# Fitting a minibinder to a kinesin light chain

A tyrosine on one of the target's helices, flanked by tryptophan and histidine, is the landmark of this site on the kinesin light chain of Cryptomonas curvata. The binder is a helical protein of 72 residues. All structures here are models, and all binding effects are computed from them rather than measured.

Target: MNIGNVLQAQGDYENALVHFQKALEINLQCLSPHHASVATTEMNIGNVLSAQGDYQNALVHLQRALEINIQCLGTSHASVASTKNNIGQVLRKQGRLSEAMEMYQQAEDVWKRSLGESHPCFALALGNIAKIHLLQGRLVEARKLLGRAKSIFERAVGQEHEYTKWTSAKLATVAI

Starting binder: MPTEEEEERLYRELLAEARREAEELPPEHAEIPLQAVEDLFEDGVPVREIREAIRELLEAARRLAEEERRAQ

## 1. Position 28

The binder gets lysine in place of Glu28, which lies in helix 2 against the target's Ala78 and Leu115. This mutant is a poorer predicted binder and is dropped. Lysine keeps the same neighbors, so the contacts don't explain why.

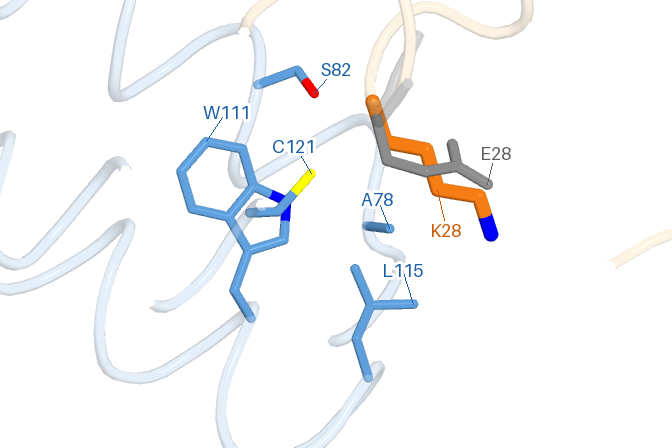
Lysine in place of Glu28 near target Ala78 and Leu115, with the old side chain gray, the new one orange and target residues blue. These views use one predicted model apiece and draw its polar contacts as dashes; a bond that most other predictions lack is treated as absent in the text.

## 2. Position 35

Next is lysine in place of Gln35, a helix 2 residue that hydrogen-bonds to the target's Asn85 and Asn128. The change is predicted to destabilize the complex greatly and is discarded. Those bonds vanish and the binder shifts, probably because lysine cannot replace the amide's pairing and brings positive charge near target Arg92.

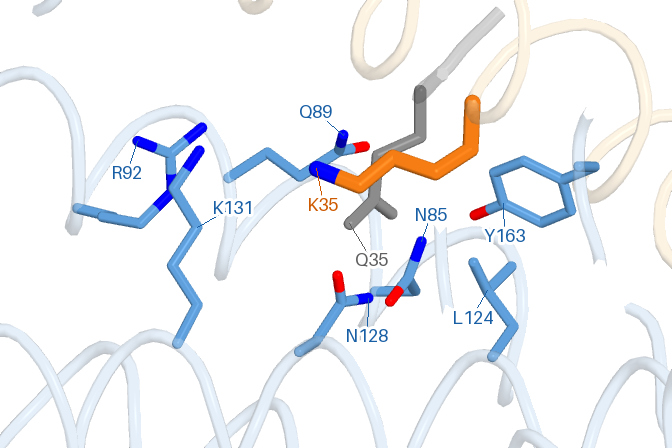
Lysine in place of Gln35, with target Asn85, Arg92 and Asn128.

## 3. Positions 12 and 23

Helix 1 takes leucine in place of both Arg12, which rests on target Tyr13, and Glu23, which grazes target Phe20. Predicted binding hardly moves, so the starting design stays. Leu12 adds target Ala51 and Leu23 settles against Phe20, without net benefit.

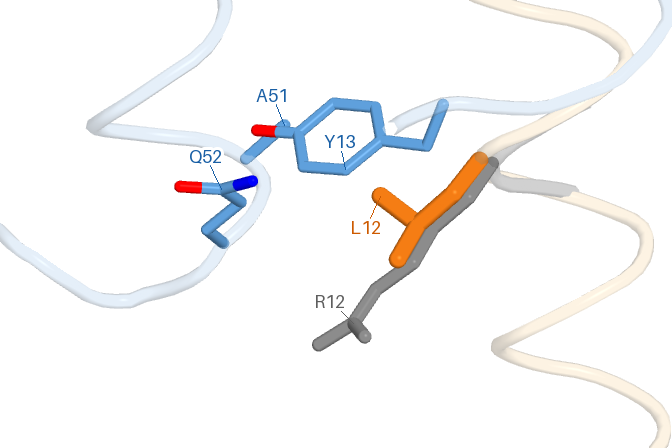
Leucine in place of Arg12, with target Tyr13 and Ala51.

## 4. Positions 12 and 28

Leucine in place of Arg12, beside target Tyr13, now comes with histidine in place of Glu28, beside target Ala78 and Leu115. This is a better predicted binder and becomes the current lead. Leu12 again reaches Ala51, His28 adds target Cys121, and binder Gln35 and Asp39 hydrogen-bond to target Tyr163. The ring may suit this largely nonpolar patch, though neither change is tested alone.

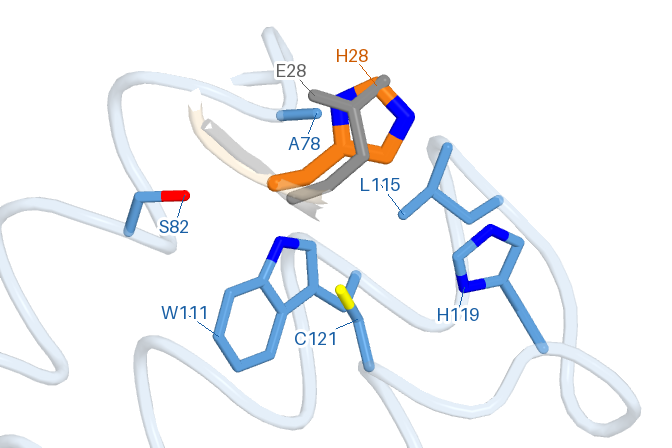
Histidine in place of Glu28, with target Ala78, Leu115 and Cys121.

## 5. Positions 20 and 31

This mutant has alanine in place of Arg20, which brushes target Asp12 and Ala16, and serine in place of Glu31, which bonds to target Asn85 and leans on Trp111. The pair is predicted to stabilize the complex, and both carry forward. Ala20 has no lasting contact and Ser31 only light ones, but binder Pro27 and His28 now meet target Ser79 and Trp111, respectively. Perhaps less bulk lets helix 2 settle closer.

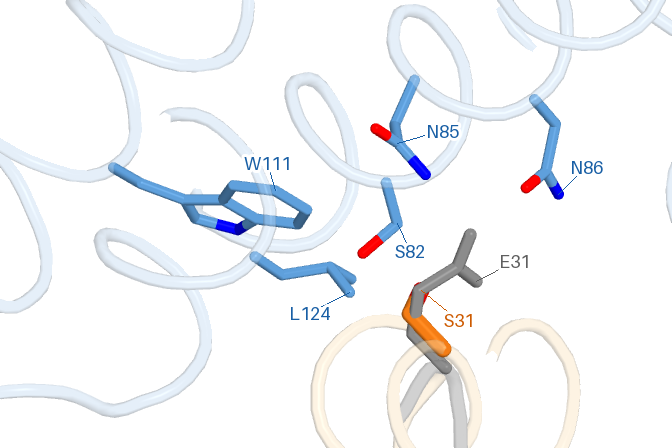
Serine in place of Glu31, with target Ser82, Asn85 and Trp111.

## 6. Positions 13 and 57

Here we have aspartate in place of Glu13, next to target Ala9, and arginine in place of Leu57, which lies in helix 3 against target His161 and Glu162. The result is a poorer predicted binder, so neither stays. Arg57 forms a salt bridge with Glu162, but Asp13 barely reaches the target, and binder His28 loses target Trp111 and Cys121. An exposed ion pair may not repay that packing.

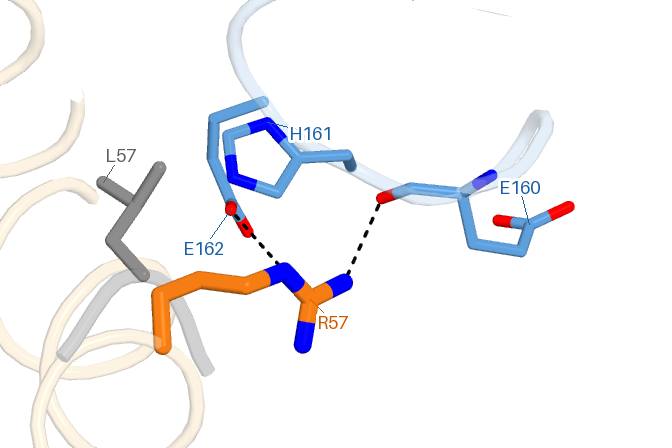
Arginine in place of Leu57, with target Glu160, His161 and Glu162.

## 7. Position 43

Helix 2 receives proline in place of Asp43, which hydrogen-bonds to target Trp166 and pairs with Lys170. The change is predicted to destabilize the complex and is left behind. Proline makes neither interaction and, lacking a backbone NH, may also disturb the helix.

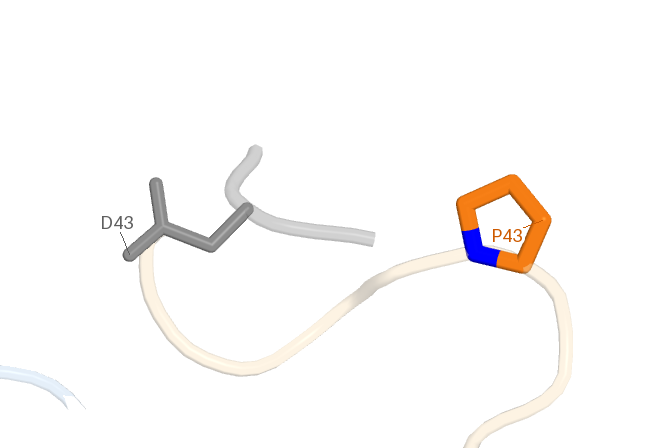
Proline in place of Asp43, with the old binder overlaid on the new pose and no target residue near enough to draw.

## 8. Positions 28 and 32

The changes are glutamate in place of His28, which touches target Ala78, Trp111, Leu115 and Cys121, and valine in place of Ile32, which touches target Pro120, Cys121 and Tyr163. The current lead survives, as this is a poorer predicted binder. Glu28 bonds to target Ser79 but loses Trp111 and Cys121, while Val32 trades Tyr163 for Leu124. Either may fill its space less well.

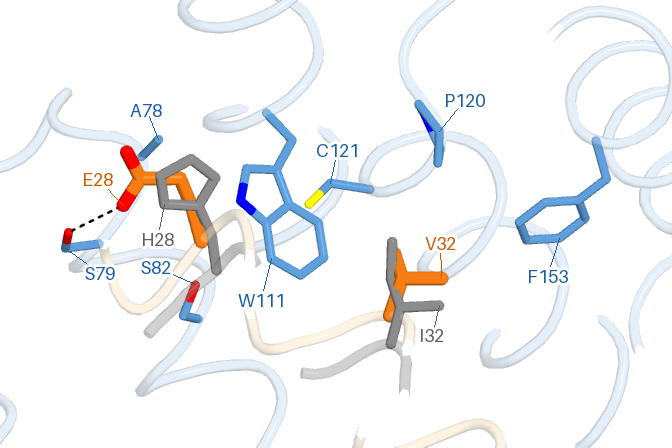
Glutamate in place of His28 and valine in place of Ile32, with target Ser79, Trp111, Pro120 and Cys121.

## 9. Position 19

Helix 1 gets glutamine in place of Arg19, which lies against target Asn47. This change is predicted to stabilize the complex, giving a new current lead. Gln19 hydrogen-bonds to Asn47 and to the backbone of target Asn44. A shorter, neutral amide, able to both donate and accept, seems to suit these asparagines.

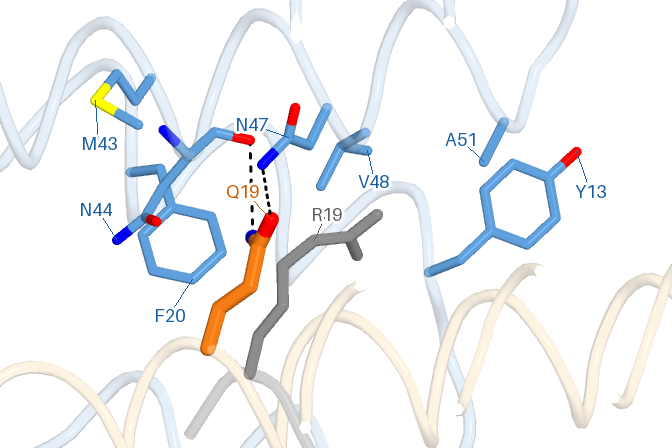
Glutamine in place of Arg19, with target Asn44 and Asn47.

## 10. Positions 16 and 17

Now come leucine in place of Ala16 and isoleucine in place of Glu17, helix 1 residues with no persistent target contact. The predicted complex is about as stable as before, and neither is kept. Leu16 reaches target Val48, apparently to little effect, while Ile17 finds no partner.

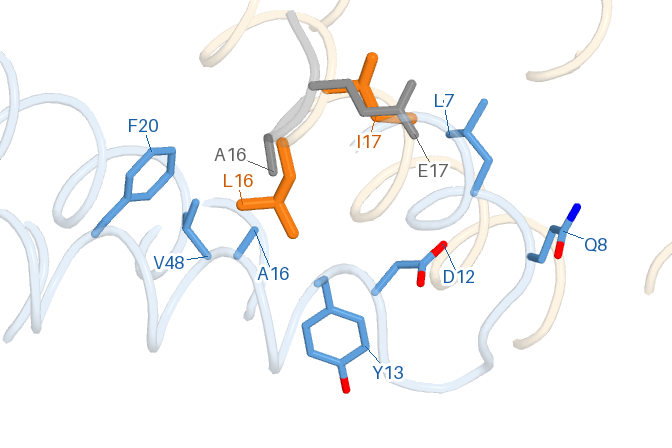
Leucine in place of Ala16 and isoleucine in place of Glu17, with target Phe20 and Val48.

## 11. Position 12

The binder takes phenylalanine in place of Leu12, which sits against target Ala51 and Gln52. This is a much poorer predicted binder, so leucine stays. The ring keeps those neighbors, but binder Gln19 loses its bonds to target Asn44 and Asn47. The rigid bulk may nudge helix 1 out of position.

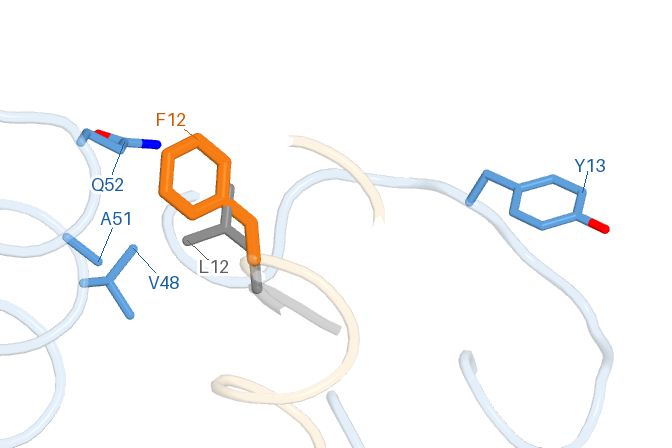
Phenylalanine in place of Leu12, with target Ala51 and Gln52.

## 12. Positions 11 and 38

This mutant carries phenylalanine in place of Tyr11, which skims target Ala51, and threonine in place of Glu38, which forms salt bridges with target Arg92 and Lys93. Predicted binding is essentially unchanged, as is the current lead. Phe11 remains peripheral and Thr38 gives up the bridges, suggesting that they contribute little.

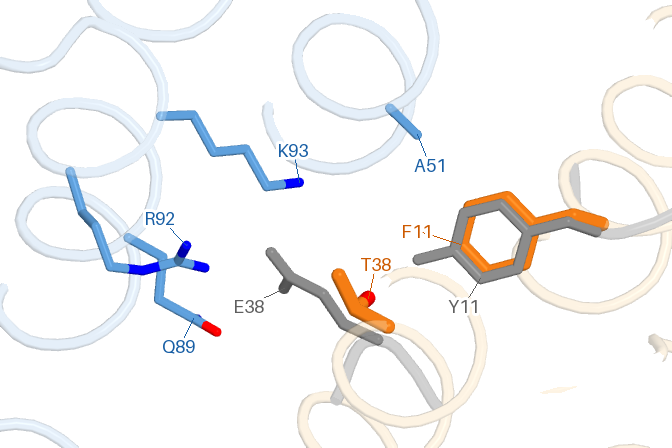
Threonine in place of Glu38 and phenylalanine in place of Tyr11, with target Ala51, Arg92 and Lys93.

## 13. Positions 35 and 43

Helix 2 gets tyrosine in place of Gln35, bonded to target Asn85, Asn128 and Tyr163, and tryptophan in place of Asp43, bonded to target Trp166 and Lys170. Together they are predicted to destabilize the complex severely and are rejected. Tyr35 rests on target Leu124 and Asn128, and Trp43 on Lys170, but this packing seems a poor substitute for the lost polar bonds.

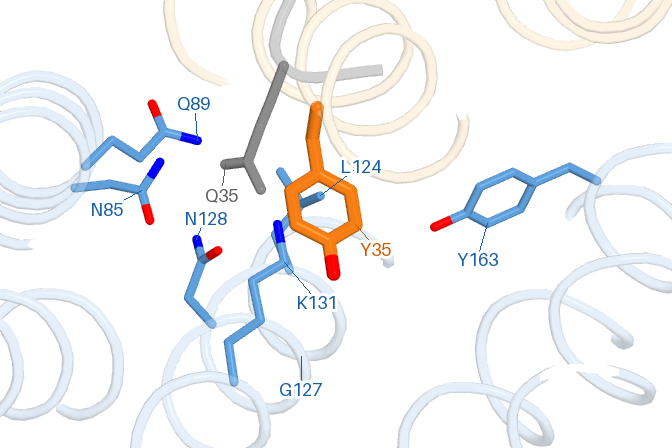
Tyrosine in place of Gln35, with target Asn85, Leu124, Asn128 and Tyr163.

## 14. Positions 19 and 35

The binder has lysine in place of Gln19, partner to target Asn44 and Asn47, and leucine in place of Gln35, partner to target Asn85, Asn128 and Tyr163. A far poorer predicted binder results, and both glutamines stay. Leu35 still touches target Gln89 and Leu124, Lys19 makes only glancing contact, and the binder shifts. The missing amide hydrogen bonds are the likely cause.

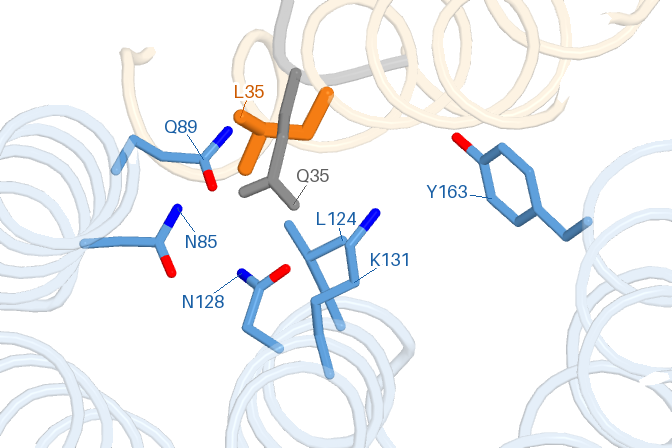
Leucine in place of Gln35, with target Asn85, Gln89, Leu124 and Asn128.

## 15. Positions 12 and 19

Helix 1 takes arginine in place of both Leu12, against target Ala51 and Gln52, and Gln19, bonded to target Asn44 and Asn47. These reversions are predicted to destabilize the complex and are not adopted. Arg12 bonds to the Ala51 backbone, but Arg19 merely rests on Asn47, consistent with the earlier preference for glutamine.

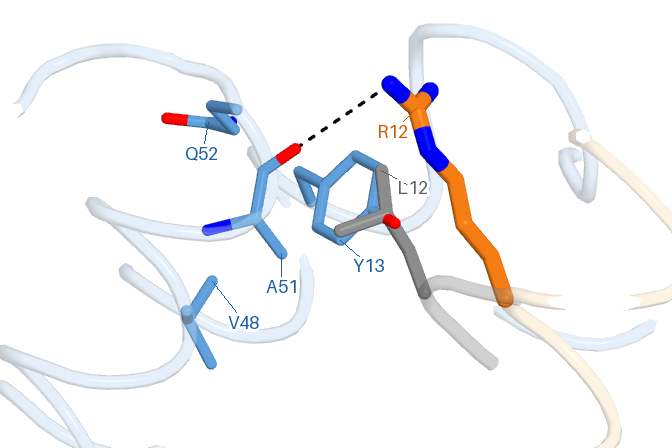
Arginine in place of Leu12, with target Tyr13, Ala51 and Gln52.

## 16. Positions 57 and 68

Helix 3 receives alanine in place of Leu57, against target His161 and Glu162, and asparagine in place of Glu68, bonded to target His119. The mutant is a much poorer predicted binder and is set aside. Both shorter side chains barely reach the target, probably loosening this helix's hold on its loops.

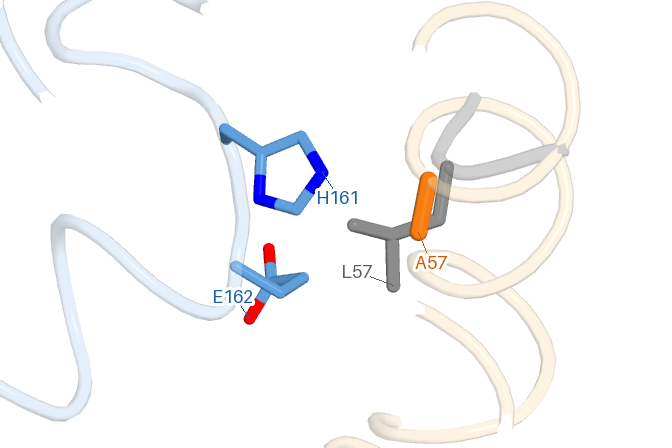
Alanine in place of Leu57, with target His161 and Glu162.

## 17. Positions 38 and 53

The changes are aspartate in place of Glu38, paired with target Arg92 and Lys93, and serine in place of Ala53, which touches target Glu162 from helix 3. The pair is about neutral for predicted binding, so the current lead stands. Asp38 retains only the Lys93 bridge, and Ser53 keeps Glu162. Position 38 again looks tolerant.

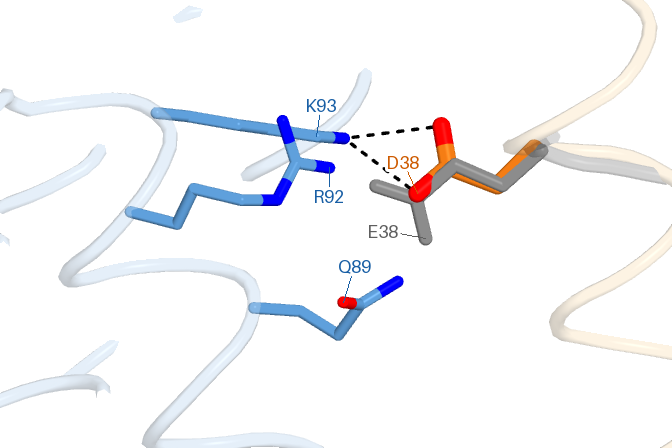
Aspartate in place of Glu38, with target Arg92 and Lys93.

## What this target wants

The best design is mutant 9, a far better predicted binder than the start, with a confidently modelled interface. It carries Leu12, Gln19, Ala20, His28 and Ser31.

Final binder: MPTEEEEERLYLELLAEAQAEAEELPPHHASIPLQAVEDLFEDGVPVREIREAIRELLEAARRLAEEERRAQ

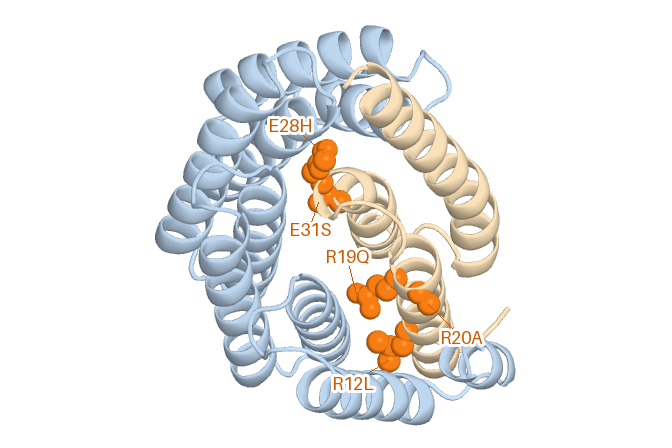
The final complex, target pale blue and binder pale orange, with side chains that differ from the start as orange spheres.

The predictions favor neutral amides facing the target's asparagines: binder Gln35 at Asn85, Asn128 and Tyr163, and binder Gln19 at Asn44 and Asn47. They also favor moderate bulk, with binder Leu12 against target Ala51, and binder His28 and Ile32 around target Cys121, beside a small Ser31. The evidence for the last three comes from paired changes.

Further out, the models support keeping binder Asp43 for target Trp166 and Lys170, and binder Leu57 and Glu68 for the target loops bearing His161 and His119. Binder position 38 appears flexible. The predictions disfavor lysine at 28 or 35, phenylalanine at 12, proline at 43, and trading the amides' hydrogen bonds for packing alone.